Designing a nanobody against an Azoarcus rhodanese domain-containing protein

The target was a rhodanese domain-containing protein from Azoarcus.

Target sequence: MDDAIAAVLGRAQGRAREGAYGYCGSLTPAEAWAVMEARPQAKLVDIRAWQECALVGHVPGAFEIEFRRFPDWTPAPEFVAEVSARLARGDLILLLGRTTGRADEAGRVLAGEGFRQVYIVLEGFEGEADAEGRRIVNGWRQAGLPWYQT

Starting nanobody, numbered sequentially like the target: EVQLLESGGGLVQPGGSLRLSCAASGRIVSDLDFGWFRQAPGKGREFVATILVDYGKTYYGDSVKGRFTISRDNSKNTAYLQMNSLRAEDTAVYYCAAFYDGGFNYGNEKVYTYWGQGTQVTVSS

Predicted complex (target, then binder):
Amino acid sequence: MDDAIAAVLGRAQGRAREGAYGYCGSLTPAEAWAVMEARPQAKLVDIRAWQECALVGHVPGAFEIEFRRFPDWTPAPEFVAEVSARLARGDLILLLGRTTGRADEAGRVLAGEGFRQVYIVLEGFEGEADAEGRRIVNGWRQAGLPWYQT
Amino acid sequence: EVQLLESGGGLVQPGGSLRLSCAASGRIVSDLDFGWFRQAPGKGREFVATILVDYGKTYYGDSVKGRFTISRDNSKNTAYLQMNSLRAEDTAVYYCAAFYDGGFNYGNEKVYTYWGQGTQVTVSS
């Protein structure tokens, strides 16, 4: 189990070295879930706008901290302060966006602020749309991982 | 970080055509929505067109509907603006712009995170 998770994190780190991410790595949704199950101290941070969480769905146990605000996607000025208030610089942090783009941006921001173990979740909560606009291609929900709507 | 490189601007006669290109490079560029804005001398930026990554949904400013067509080639991470039936009032610097997770506030330049340096289009007889 620990060897398997070390391999998962090693692959995630390899992706970051190849892509020059500026943070530790990227994980598929299934890999992120496996890390969370094996490492109860891992912190999933959902960086979507509160409207997205409220209307599209929540991940149980996630820290919900907006990176960009709906509807203009302006940067949330308190993002780093809120992460710092709730998480330590050494925490294992997994960032979840709608897709991959905002998580990548947030990951670079947190690494630049001294967070040492930042990973992003590839594909995000919703994943890609197909040719007809359906969210059935990839992502947290399509992977069958836990989520709820209120 | 994402960088956008415009090309294809130039001098054209009224009624002529030009095709602009905007090539995206960097990380996670396959998820970008693309837009074009233009700025005539002494004026603010005006929305021209947007194409979303999601099923290629397109939107146009009123002044260019029916004359301009935005498209994208996802294999090259490139957006195109085909400009037909050009008029003198289309003279402007044209800017490519991009953002993630958009779709409904596409006419507001503040939504766009990344911007090219612009390419000049001049329509004169």

All structures and binding effects described here were computed with a model, and none was measured.

The first step changed the binder's CDR3 with D101R, and the outcome was a large loss of predicted binding. D101 had lain against target R98 and R102, forming a salt bridge with R102 and a hydrogen bond to T99. The variant could not be placed reliably on the target. A positive side chain between two arginines probably turned attraction into repulsion.

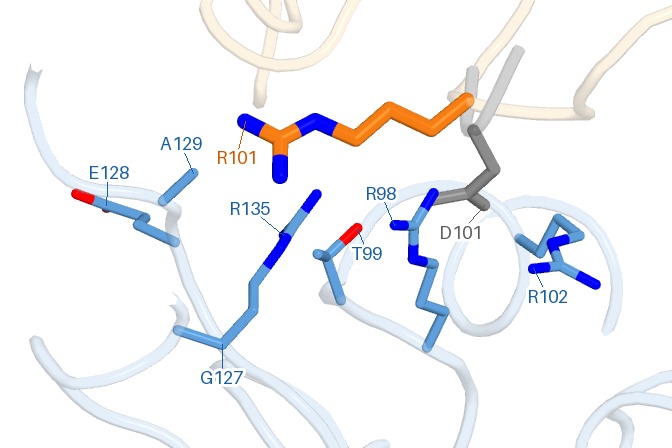
Binder change D101R near target R98, T99 and R102, with the old side chain gray, the new one orange and target residues blue. Only one of the repeated predictions is pictured each time, with dashes for its possible hydrogen bonds; the description keeps to bonds found in a majority of the models.

Next came R27T in CDR1 with G102P in CDR3, and the predicted affinity fell far behind that of the working design. R27 had rested on target Y21, hydrogen-bonded to Y23 and formed a salt bridge with D104. Threonine still touched Y21 and D104 and bonded to the G19 backbone, but offered no charge. Proline, like the glycine it replaced, only grazed target W73, though it may have strained the loop. Other contacts also shifted, and the loss could not be assigned to either change.

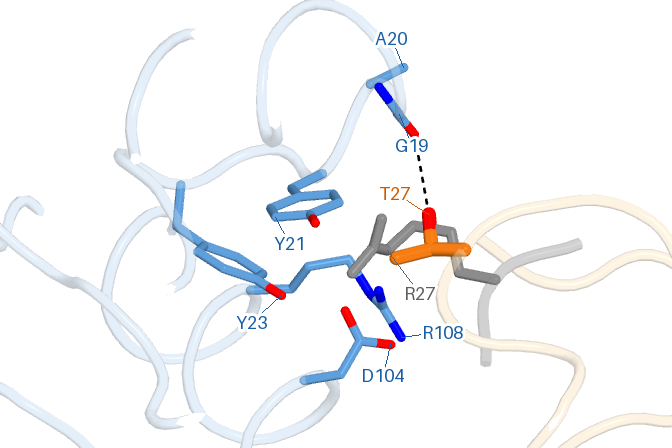
Binder change R27T near target G19, Y21, Y23 and D104.

The T113D variant, modelled with the target, appeared to be a much weaker binder. This CDR3 threonine had only brushed target R68 and E105, yet with aspartate no dependable complex emerged. Repulsion from E105 may have outweighed any attraction to R68.

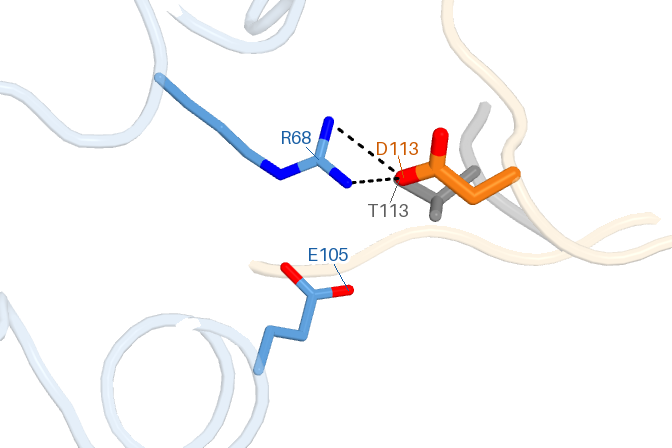
Binder change T113D near target R68 and E105.

The outcome of Y114Q, one position along, was a loss of predicted binding. The tyrosine had hydrogen-bonded to target E105, whereas glutamine made no lasting contact. Glutamine can form such bonds, but perhaps lacked the reach here.

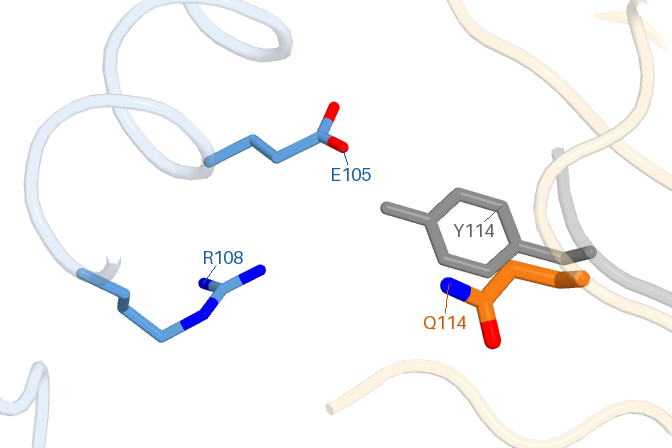
Binder change Y114Q near target E105 and R108.

The computed affinity of the R27I variant came out far behind. The model found no convincing arrangement once the binder's arginine was gone. A branched hydrocarbon can supply neither the hydrogen bond to target Y23 nor the salt bridge to D104, which suggested that this site favored a polar group.

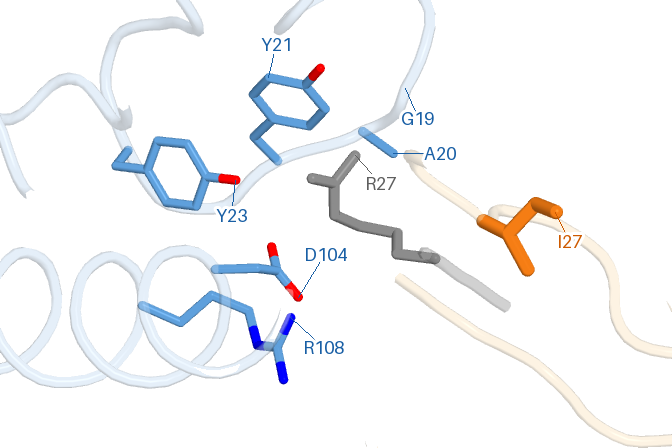
Binder change R27I near target Y21, Y23 and D104.

A variant combining T113L and Y114P was seemingly a much weaker binder in the model, and its position on the target was uncertain. The changes removed both CDR3 hydroxyl groups near target E105, including the one bonded to it, and proline also restricts the backbone. Either change could have been responsible.

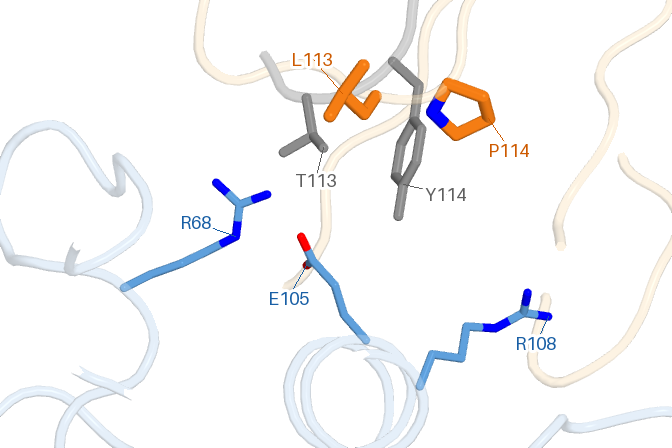
Binder changes T113L and Y114P near target R68, E105 and R108.

Y114L led to a loss of predicted binding. Leucine could not replace the tyrosine's hydrogen bond to target E105 and found no stable partner. Elsewhere, binder D54 gained a salt bridge to target R98, while binder R27 lost its bond to Y23, so the effect may not have been purely local.

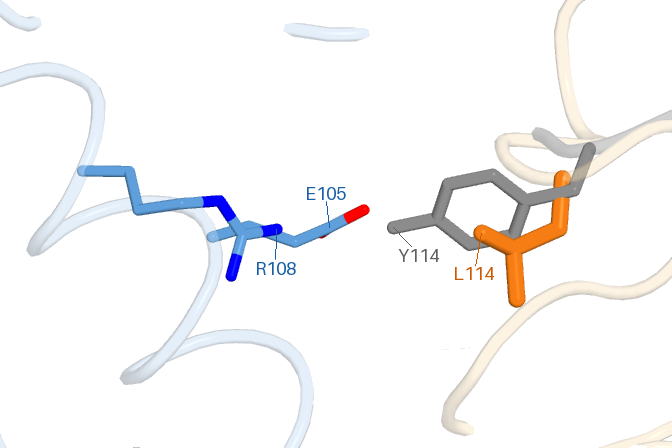
Binder change Y114L near target E105 and R108.

With Y100V in CDR3, the modelled affinity dropped far below that of the working design, still the starting sequence. The tyrosine had lain against G101 and E105 in a target helix, and the valine variant had no well-defined binding position. Glycine leaves an open patch on a helix, which a broad ring probably covered better than a small branched group.

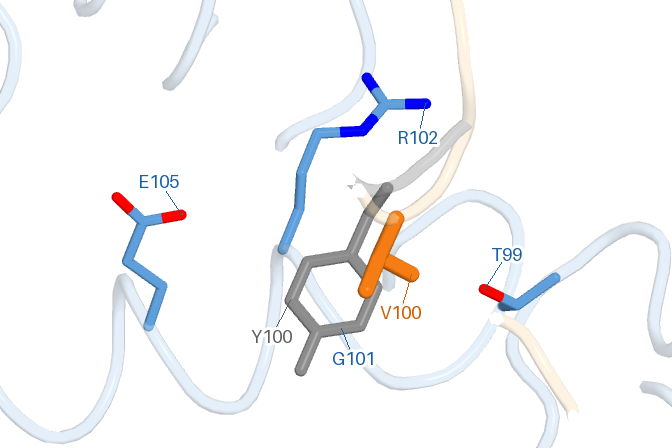
Binder change Y100V near target G101 and E105.

The variant carrying R27N and, in CDR2, Y55F appeared to be a stronger binder in the model. Asparagine gave up the links to target Y23 and D104, but stayed on Y21 and hydrogen-bonded to the G19 backbone. It also removed a positive charge from beside target R108. Phenylalanine kept the tyrosine's contacts with target A131 and G133 and added E132. In CDR3, binder D101 lost its bond to target T99 and gained a salt bridge to R98. Neither change could be credited alone, and both entered the working design.

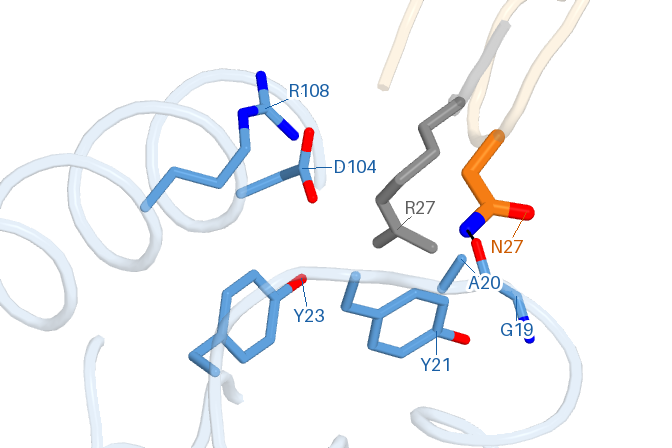
Binder change R27N near target G19, Y21, Y23 and D104.

The outcome of N27I together with F99I in CDR3 was a large loss of predicted binding, with no reliable placement of the binder. The first change removed the hydrogen bond to the target G19 backbone, and the second removed a ring that had rested on target W73. Isoleucine at position 27 had already fared badly alone, so the cost of F99I remained unclear.

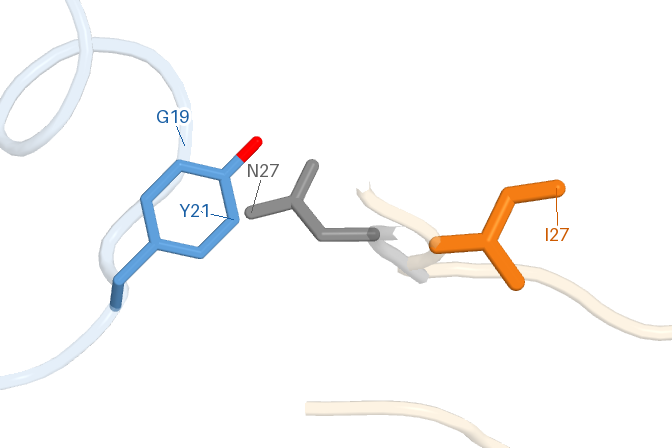
Binder change N27I near target G19 and Y21.

The predicted affinity of the G103Y variant came out ahead. This CDR3 glycine had made no consistent contact. Tyrosine settled against target E52, F70, W73 and R98 and hydrogen-bonded to E52 and R98, while binder F104 lost its contact with W73. The new residue apparently filled an unused site, its ring suiting the aromatic neighbors and its hydroxyl the charged ones. G103Y was carried forward.

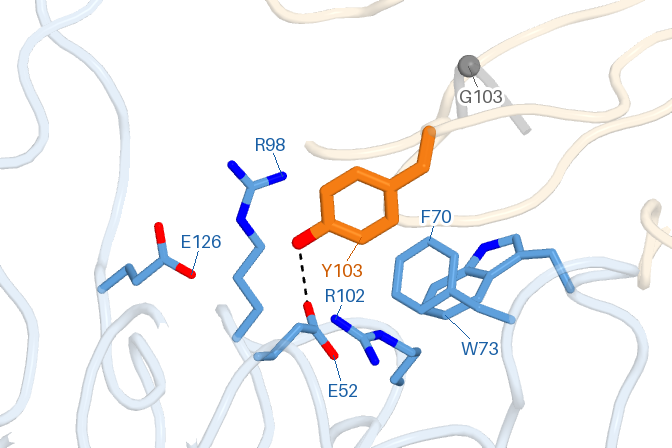
Binder change G103Y near target E52, F70, W73 and R98.

The D31N variant, altered in CDR1, was modelled as a much weaker binder. Aspartate had only skimmed target T99 and T100. Asparagine lay against target E128, and binder F99 lost its contact with W73. These small shifts did not readily explain so large a loss, although the negative charge may have mattered near this arginine-rich surface.

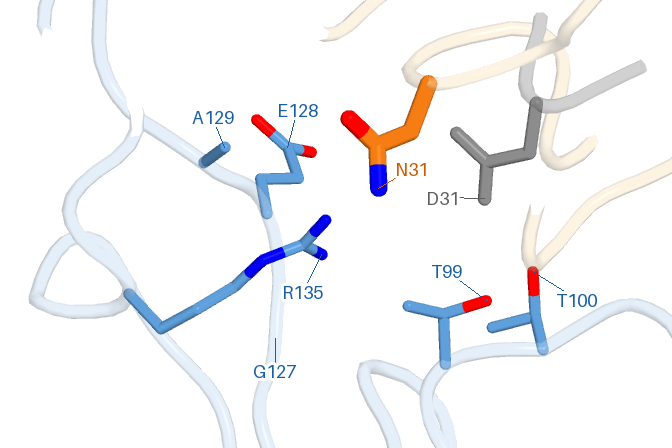
Binder change D31N near target T99, T100 and E128.

N27R, which restored the original residue, brought a gain in predicted binding and was kept. Arginine gave up the hydrogen bond to the target G19 backbone but still lay against G19 and Y21, and it recovered the salt bridge with D104. That pairing seemingly outweighed the like charge of target R108. The result hinted that the earlier joint gain owed more to Y55F than to R27N, though the background now included Y103.

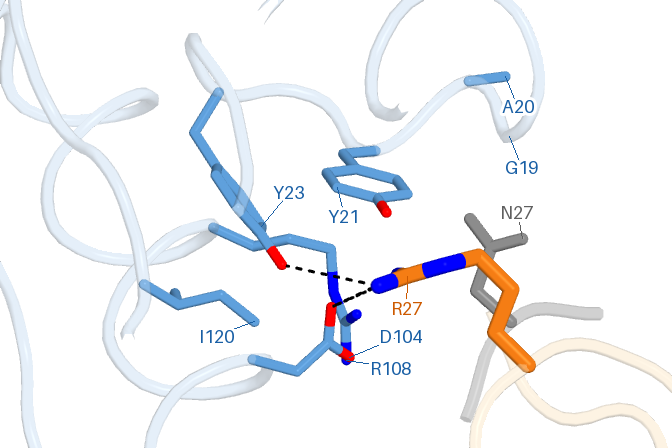
Binder change N27R near target G19, Y21, D104 and R108.

The computed affinity of the V111I variant came out about even, and the working design kept valine. Both CDR3 residues touched target W73 and bonded to R68 through their backbone, so the extra carbon apparently added little. Binder Y114 gained contacts with target E105, while binder D101 and Y103 lost polar links to R98.

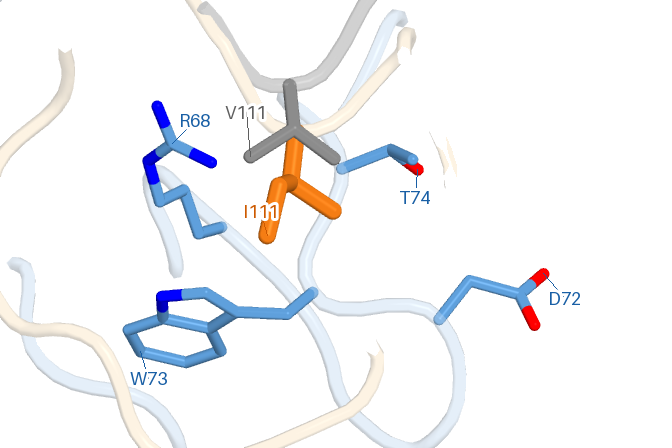
Binder change V111I near target R68 and W73.

The F55S variant was seemingly no different as a binder in the model, and it was not adopted. Phenylalanine had lain against target E132 and G133, whereas serine made no persistent contact. The ring therefore seemed dispensable by this stage, which left the earlier joint gain without a clear explanation.

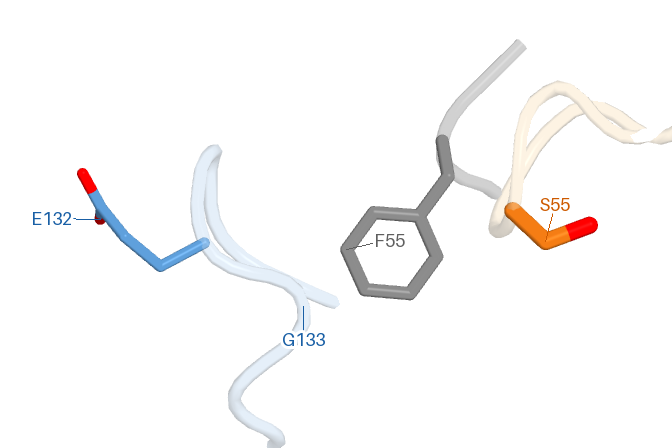
Binder change F55S near target E132 and G133.

The outcome of Y114M was no real change in predicted binding, and tyrosine was retained. In the working design it now hydrogen-bonded to target R108 rather than E105. Methionine only brushed E105, and binder Y103 and T113 lost their bonds to target R98 and R68. The contacts did not explain why this was tolerated when glutamine and leucine had not been, but the interface, now including Y103, may have depended less on position 114.

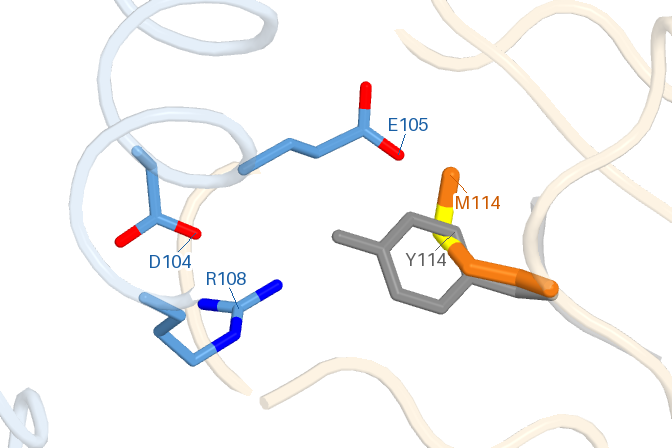
Binder change Y114M near target E105 and R108.

The best design differed from the start only by Y55F and G103Y. It was predicted to bind far better, with a confidently modelled interface.

Final sequence: EVQLLESGGGLVQPGGSLRLSCAASGRIVSDLDFGWFRQAPGKGREFVATILVDFGKTYYGDSVKGRFTISRDNSKNTAYLQMNSLRAEDTAVYYCAAFYDGYFNYGNEKVYTYWGQGTQVTVSS

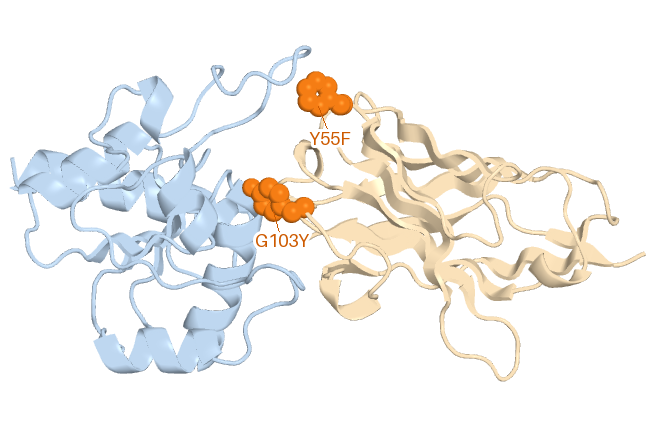
The final complex, with the target pale blue, the binder pale orange and side chains that differ from the start shown as orange spheres.

For this target, the predictions favored an interface built around the binder's CDR3: aspartate at 101 paired with target R98 and R102, tyrosine at 103 among E52, F70, W73 and R98, and a broad ring at 100 over G101 and E105. In CDR1 they favored arginine at 27, reaching target Y21 and D104, and aspartate at 31, for less obvious reasons. Threonine suited position 113, where it finally bonded to target R68 and E105. Tyrosine was the safest choice at 114, although methionine was tolerated in the improved design, as were serine at 55 and isoleucine at 111. The predictions argued against a positive charge at 101, a negative one at 113, loss of the charge at 31, and branched hydrocarbon side chains at 27 or 100.